The target is a DUF6593 domain-containing protein from Russulaceae, possibly a single domain of it: MVKTGIPFMLNDRTGSLSGSEFVDLYDRIYLRVCCTHRDSNGASEYGMYNMLARHHEIPVATFQYGAGGALGNITFISSEGSMRTQAMAAFLVEVGGPRHRKFTASDGREYSWSWRTSTQEDLEWSCVNANGHTVAWYAVSSGHMFGVEEPYPHLAIDFLATLMIMRHIAARNT

The starting nanobody, numbered sequentially along its chain rather than by an antibody scheme, is: EVQLVESGGGLVQAGGSLRLSCVASGIDIENNDLAWYRQPPGNERDWVATIDVFNTFYADSVKGRFTVSRDNAKNTLYLQMNSLEPEDTATYYCWDENNGIWGQGTLVTVSS

The predicted pose of the binder on its target:
Amino acid sequence: MVKTGIPFMLNDRTGSLSGSEFVDLYDRIYLRVCCTHRDSNGASEYGMYNMLARHHEIPVATFQYGAGGALGNITFISSEGSMRTQAMAAFLVEVGGPRHRKFTASDGREYSWSWRTSTQEDLEWSCVNANGHTVAWYAVSSGHMFGVEEPYPHLAIDFLATLMIMRHIAARNT
Amino acid sequence: EVQLVESGGGLVQAGGSLRLSCVASGIDIENNDLAWYRQPPGNERDWVATIDVFNTFYADSVKGRFTVSRDNAKNTLYLQMNSLEPEDTATYYCWDENNGIWGQGTLVTVSS
């Protein structure tokens, strides 16, 4: 039974930036993020896939990083197959500090990610809307969990994609 | 406390095969990005192959000849090298990207 109105709470099976599966606790969604290309200069490409979709071989988003993990492009692929490509640096704009960035999601509204550490074992990311309300989060205290709050599950791909880029940025900048 | 130890290097004639091993200790490699690099005499380290949770990747110079794999139960990374050429002569290193740790290397010499 699919529970309507329950927030998406996805278990991040590896906790690793190199690849993972994000599985909803109620089996409503199953996203895979994995590396699809690497070269000798250290450039890489990642794909995000909806593993429950009929054509799960077609990504819902791709991430391109340059040599040394330099920021490249993010591409979102709609269910109709249309593609929207943006430079990551233009999409996720730094605000006030290296771990606070804003972006415009597919609904045309602005959101921001911020990193907060409550303990050495509990690294958390919080995504807020323009009114300061939390809409998505990433927590490590009880395993690696990605959450999307109740009114926003249709933006789960946007929030997970932006989270993965934020985590990549943080890992490279120490 | 974390160590990677390569073995299996040696002298081999061109056209031959060799299997390298990299045993990890102090970490569990199951979900890690692991790679082989090689350093030819007098040159920089060059990327050879990577294995991650889902996929493997190869430098163009070794595609079709080398195969990277791992055995999670033995906490060991492998590199199977076939159709060896003198240009494959190098010290081979394993690398754990997640921890930023290099092994000490194992020398492979391919004679003509």

All structures and binding outcomes here are predictions from computer models, not measurements.

In the starting design, our initial reference, CDR2 residue Asp52 forms a salt bridge with target Arg38. Would dropping Asp52→Trp from the panel mean missing a better binder?

No, drop it; predicted binding declines sharply. The model cannot place this candidate reliably, probably because a bulky, neutral indole replaces a compact partner for the arginine's positive charge.

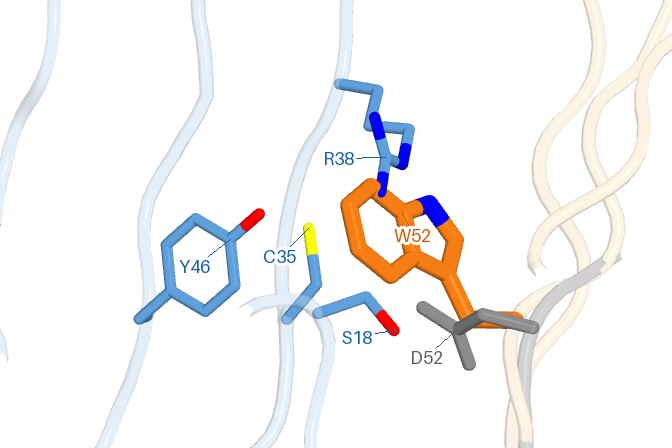
Asp52→Trp is laid onto the reference pose near target Ser18, Cys35, Arg38 and Tyr46, with the old side chain gray, the new one orange and target residues blue. In every panel, a dashed line is a polar contact in that particular model; only those that persist from model to model count as bonds in the text.

Is Asp52→Glu, which lengthens that same partner of target Arg38, a gain or a loss for binding?

A predicted loss. Glu52 keeps the salt bridge and touches target Ser18, but binder Glu97 loses its own bridge to Arg38. Reach seems to matter here as well as charge.

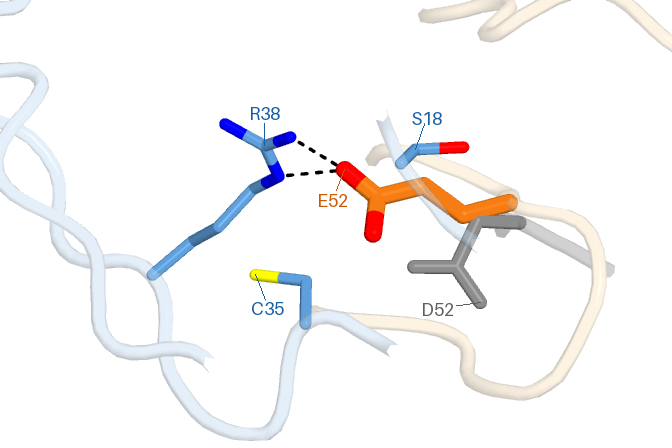
Asp52→Glu is shown with target Ser18, Cys35 and Arg38.

Phe57, in CDR2, lies along a target strand from Cys35 to Arg38. Does the Phe57→Leu candidate bind more tightly than the reference?

No, far less tightly by prediction, and its position on the target is uncertain. Leucine is still hydrophobic, so the strand probably needs the broad, flat face of the phenyl ring.

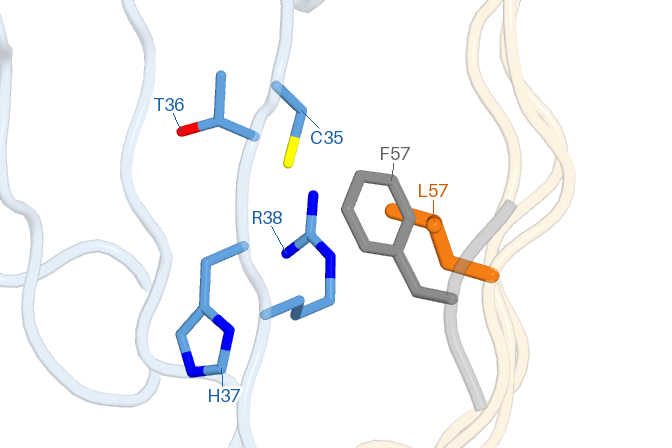
Phe57→Leu is shown with target Cys35, Thr36, His37 and Arg38.

Asp33, in CDR1, hydrogen-bonds to target Ser18 and pairs with Arg38. Would you expect Asp33→Gln, together with Phe57→Gln against the target strand, to destabilise the complex?

Yes, it is likely to be greatly destabilised, and no dependable arrangement emerges. A charge and an aromatic ring disappear together, so their effects cannot be separated.

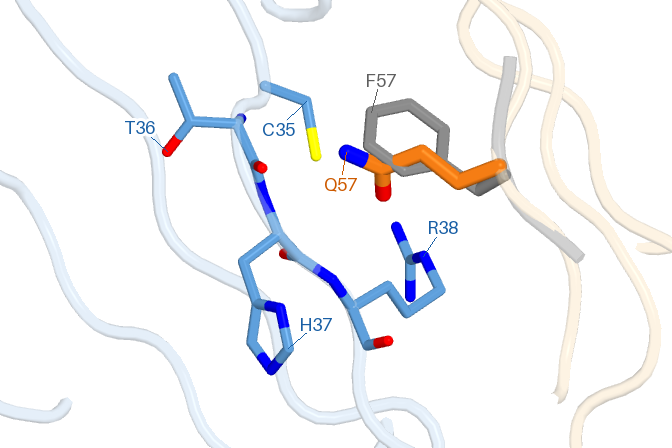
Phe57→Gln is shown with the target strand from Cys35 to Arg38.

What do Asp33→Glu and Asp52→Glu, which lengthen two binder acids paired with target Arg38, do to binding?

They are predicted to impair it. Glu33 keeps its salt bridge but touches target Ser18 without hydrogen-bonding, while Glu52 rests against target Cys35. Neither Glu52 nor binder Glu97 now pairs with Arg38, suggesting that the longer acids fit poorly around it.

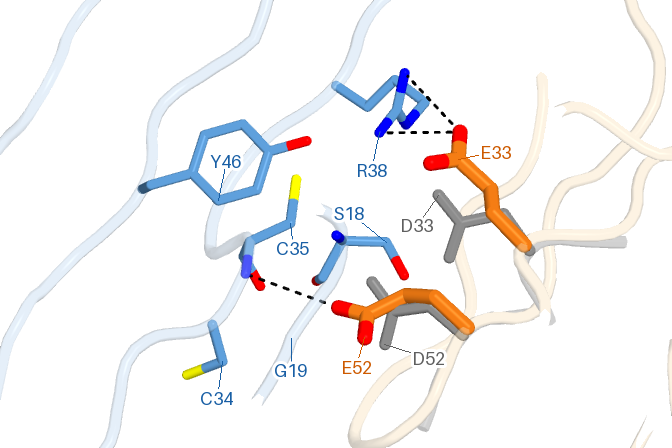
Asp33→Glu and Asp52→Glu are shown with nearby target residues, including Ser18, Cys35 and Arg38.

Asn55, in CDR2, hydrogen-bonds to the backbone of target Cys35, and Glu97, in CDR3, pairs with target Arg38. Would discarding the candidate with Asn55→Asp and Glu97→Ser cost us a better binder?

No; predicted binding falls steeply, with no trustworthy placement. Aspartate lacks asparagine's hydrogen-bond donor and serine lacks glutamate's charge, so either could be responsible.

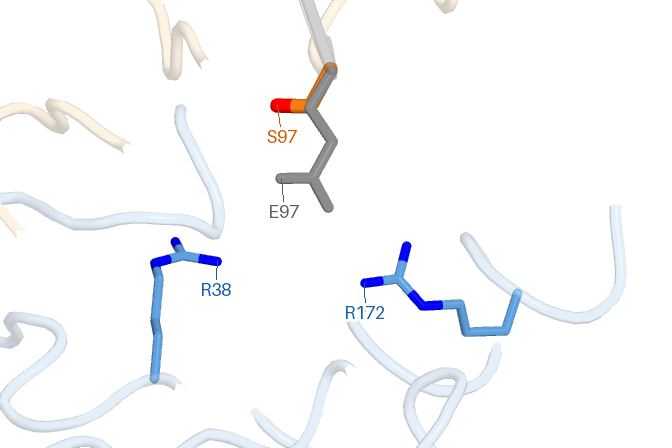
Glu97→Ser is laid onto the reference pose beside target Arg38 and Arg172.

Phe54, in CDR2, covers target Gly19, Ser20, Glu21, Arg32 and Cys34, while Phe57 lines the strand from Cys35 to Arg38. In your view, is Phe54→Asn with Phe57→Trp a gain or a loss?

Seemingly a heavy loss, and the model finds no convincing fit. Asparagine offers little nonpolar surface and tryptophan may be too large, but this pairing isolates neither effect.

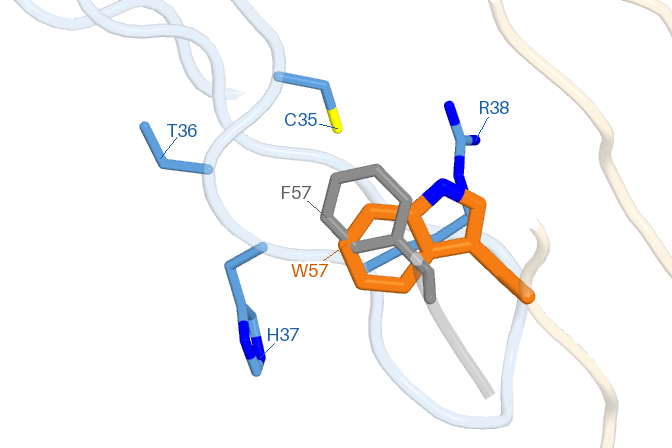
Phe57→Trp is shown with target Cys35, Thr36, His37 and Arg38.

Thr50, in CDR2, rests against target Arg38, and Asn98, in CDR3, only grazes target Ser16. Do Thr50→Asn and Asn98→Asp together give tighter binding than the reference?

Yes, tighter binding is predicted, and this candidate becomes the reference. Asn50 stays against Arg38, Asp98 hydrogen-bonds to Ser16, and binder Val53 meets target Gly19, although binder Glu97 loses its salt bridge. A carboxylate is a good acceptor for the serine hydroxyl, which may explain the gain, but the substitutions are not tested separately.

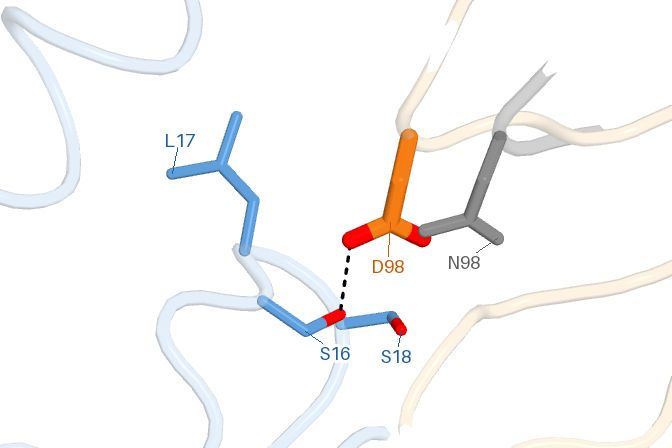
Asn98→Asp is shown with target Ser16, Leu17 and Ser18.

Would you expect Asn50→Leu, at the binder position resting against target Arg38, to destabilise the complex?

Yes, severe destabilisation is likely, and the model cannot settle on a binding mode. Threonine and asparagine both fit here, so the arginine's surroundings seem to favor a small polar neighbor over a greasy one.

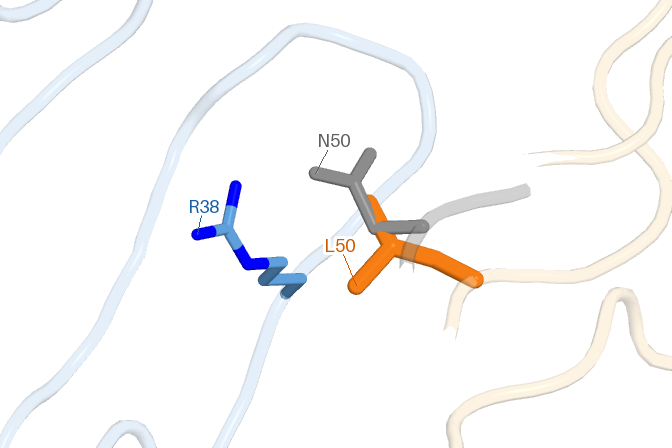
Asn50→Leu is shown with target Arg38.

In the reference, binder Asp33 touches target Ser18 and forms a salt bridge with Arg38. What does Asp33→Gly do to binding?

It is predicted to enhance binding, and is carried forward. The Gly33 backbone hydrogen-bonds to target Ser16 and Ser18, and the backbone of binder Val53 also bonds to Ser18. Binder Asp52 touches Ser18 and pairs with Arg38. Removing the side chain probably lets the target's serine loop approach the binder's main chain.

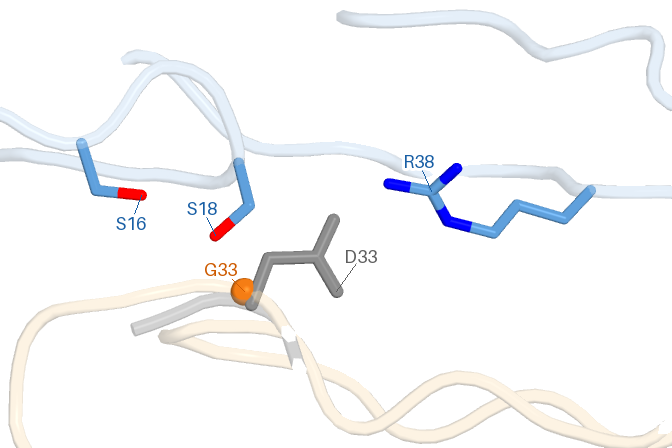
Asp33→Gly is shown with target Ser16, Ser18 and Arg38.

Val53, in CDR2, touches target Thr14 and Gly19 and bonds to Ser18 through its backbone, while Gly100, in CDR3, skims target Ala171. Would leaving out Val53→Ala with Gly100→Ala mean missing a better binder?

Yes, keep it; it is predicted to bind better and becomes the reference. Both alanines make only faint contact, so the gain may be indirect, and neither can take the credit alone. The backbones of binder Asn31 and Glu97 now bond to target Ser16 and Arg172 respectively, and binder Asp98 bonds to the Ser18 backbone. Gly33 loses its bond to Ser16, Asp52 its bridge to Arg38, and Phe54 its contact with Arg32.

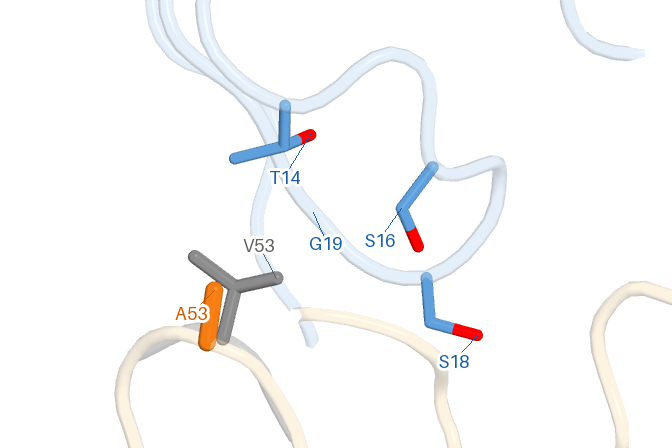
Val53→Ala is shown with target Thr14, Ser16, Ser18 and Gly19.

Binder Phe57 now contacts target Cys35, Thr36 and Arg38, and binder Asp98 hydrogen-bonds to Ser16 and Ser18. Would you call Phe57→Gln with Asp98→Leu a gain or a loss?

A large predicted loss, without a credible docked structure. Glutamine lacks the ring and leucine's side chain cannot hydrogen-bond, so both sites probably suffer.

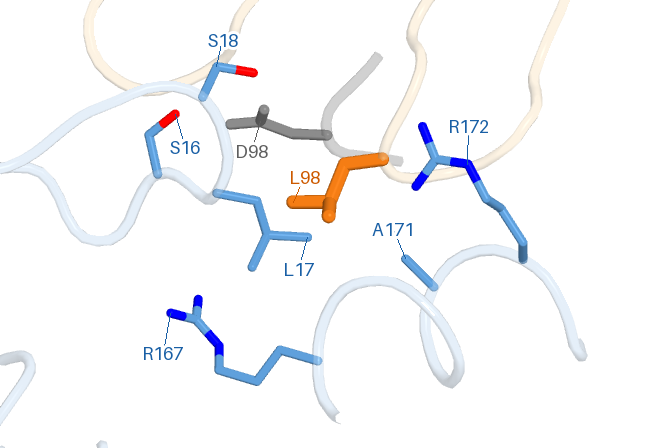
Asp98→Leu is laid onto the reference pose near target Ser16, Leu17, Ser18, Arg167, Ala171 and Arg172.

Asp98 bonds to the target's serine loop, and binder Ala100 brushes target Ala171 and Arg172 on a helix. Does the candidate with Asp98→Glu and Ala100→Phe bind more tightly than the reference?

No, it is expected to bind less tightly. Glu98 keeps the serine bonds and adds one to the target Leu17 backbone, Phe100 settles against the helix, and binder Asn31 gains a backbone bond to Ser18. Binder Glu97 loses its backbone bond to Arg172, but overall the contacts do not explain the decline.

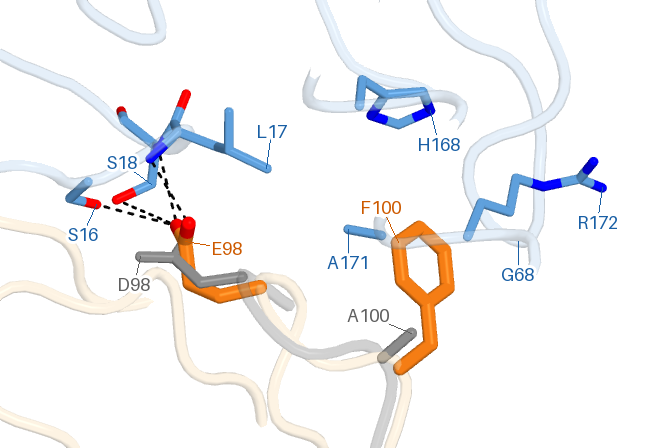
Asp98→Glu and Ala100→Phe are shown with nearby target residues, including Ser16, Leu17, Ser18, Ala171 and Arg172.

Binder Gly33 bonds to target Ser18 through its backbone. Would you expect Gly33→Thr to destabilise the complex?

Yes, strong destabilisation is predicted. Thr33 hydrogen-bonds to Ser18, binder Glu97 engages target Tyr46 and Arg172, and binder Asp98 swaps the Ser18 backbone for that of Leu17. However, binder Asn31 loses its bond to target Ser16, and Phe57 leaves Arg38. The branched side chain probably disturbs the close fit that glycine allows.

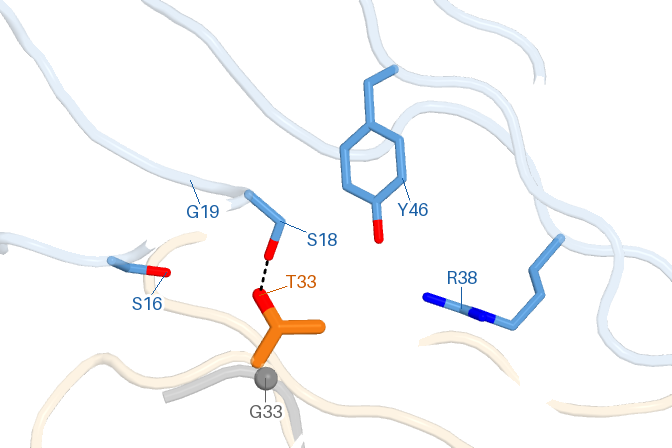
Gly33→Thr is shown with target Ser16, Ser18, Gly19, Arg38 and Tyr46.

What do Gly33→Glu and Asp98→Gly, both at binder positions that hydrogen-bond to target Ser18, do to binding?

They are predicted to impair it badly, leaving the binder's placement unresolved. Added bulk at position 33 and the missing carboxylate at 98 could each disrupt the hold on the serine loop.

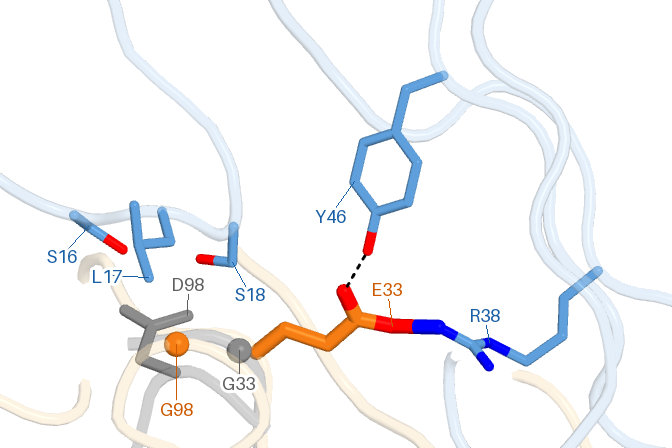
Gly33→Glu and Asp98→Gly are shown with target Ser16, Leu17, Ser18, Arg38 and Tyr46.

Binder Asp52 now only brushes target Ser18 and Cys35, while Asp98 bonds to Ser16 and Ser18. Would setting aside Asp52→His with Asp98→Asn mean overlooking a better binder?

No; computed binding drops greatly, and no reliable complex results. Asparagine at 98 works in the starting design, which casts suspicion on the histidine ring, though the loss of both negative charges may also matter.

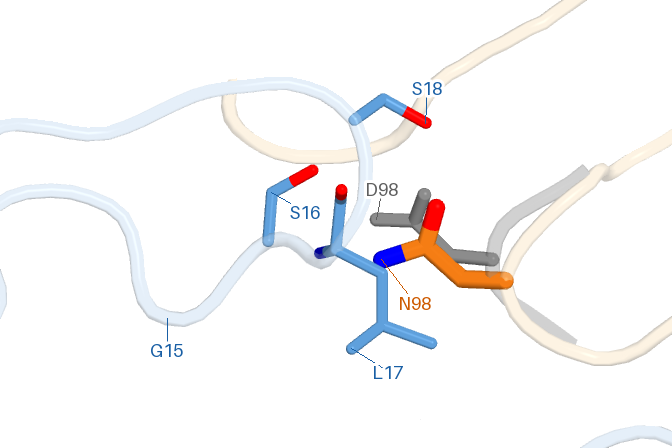
Asp98→Asn is laid onto the reference pose beside target Gly15, Ser16, Leu17 and Ser18.

Binder Phe54 sits over target Gly19, Ser20 and Cys34. Is Phe54→Ala a gain or a loss for binding?

Seemingly a major loss. Ala54 makes no lasting contact with the target, and binder Phe57 loses touch with target Thr36. A methyl group probably cannot cover this patch of small residues as a ring does.

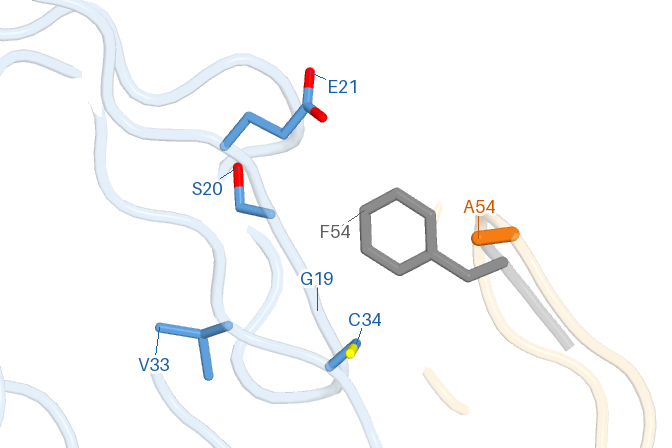
Phe54→Ala is shown with target Gly19, Ser20, Glu21, Val33 and Cys34.

Binder Gly33 makes a backbone bond to target Ser18, and binder Asp52 lightly touches Ser18 and Cys35. Do Gly33→Pro and Asp52→Glu give tighter binding than the reference?

No, much weaker binding is predicted. Both new residues touch Ser18, Glu52 pairs with target Arg38, and binder Phe54 regains target Arg32. Yet the bond from position 33 disappears, as do the backbone-mediated bonds of binder Asn31, Glu97 and Asp98. Proline has no backbone NH to donate, a plausible cause, though Glu52 also fares worse on its own in the starting design.

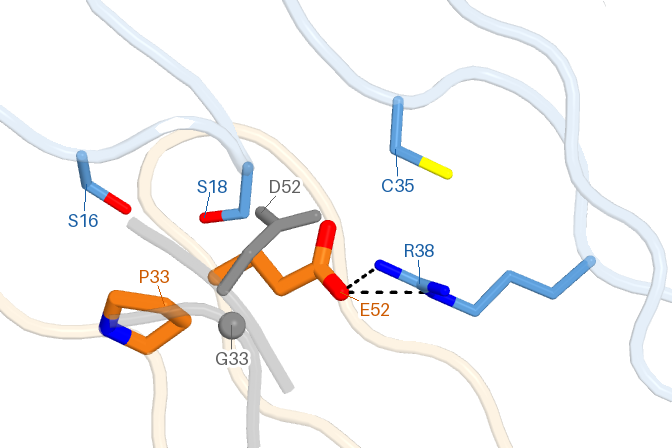
Gly33→Pro and Asp52→Glu are shown with target Ser16, Ser18, Cys35 and Arg38.

Which design comes out best overall?

It carries Asp33→Gly, Thr50→Asn, Val53→Ala, Asn98→Asp and Gly100→Ala, and is predicted to bind far better than the starting design, with a confidently modelled interface.

Its sequence is: EVQLVESGGGLVQAGGSLRLSCVASGIDIENNGLAWYRQPPGNERDWVANIDAFNTFYADSVKGRFTVSRDNAKNTLYLQMNSLEPEDTATYYCWDEDNAIWGQGTLVTVSS

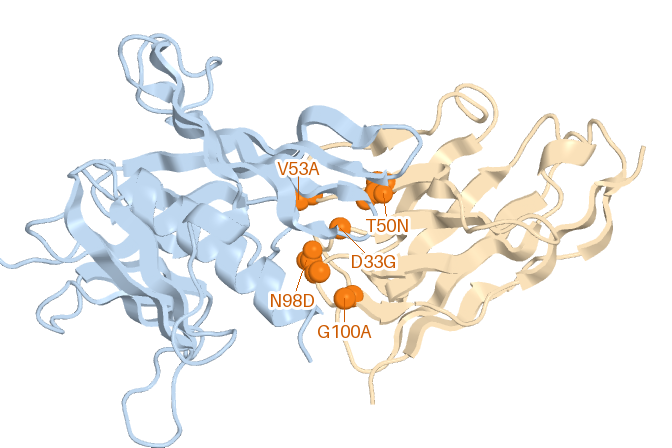
The whole final complex is shown with the target pale blue, the binder pale orange and the side chains that differ from the start as orange spheres.

What does this target want from a binder?

Along the target's strands, the predictions favor phenylalanine at binder position 54, over Gly19, Ser20 and Cys34, and at 57, against Cys35, Thr36 and Arg38. Between them, binder Asn55 bonds to the Cys35 backbone. Around target Arg38, the preferred design has framework Trp47, a small polar residue at 50, a short aspartate at 52, and Glu97, which pairs with Arg38 in the final model and bonds to target Arg172 through its backbone.

At the loop bearing target Ser16 and Ser18, the predictions favor a close approach and hydrogen bonds, supplied by the backbones of binder Asn31 and Gly33 and by Asp98. Alanines at 53 and 100 suit the edges, though they are only assessed together.

The predictions argue against shrinking either phenylalanine, placing leucine at 50, enlarging position 52 or giving position 33 a side chain. An extra salt bridge or a larger contact area does not reliably improve predicted binding, particularly when backbone hydrogen bonds are lost in exchange.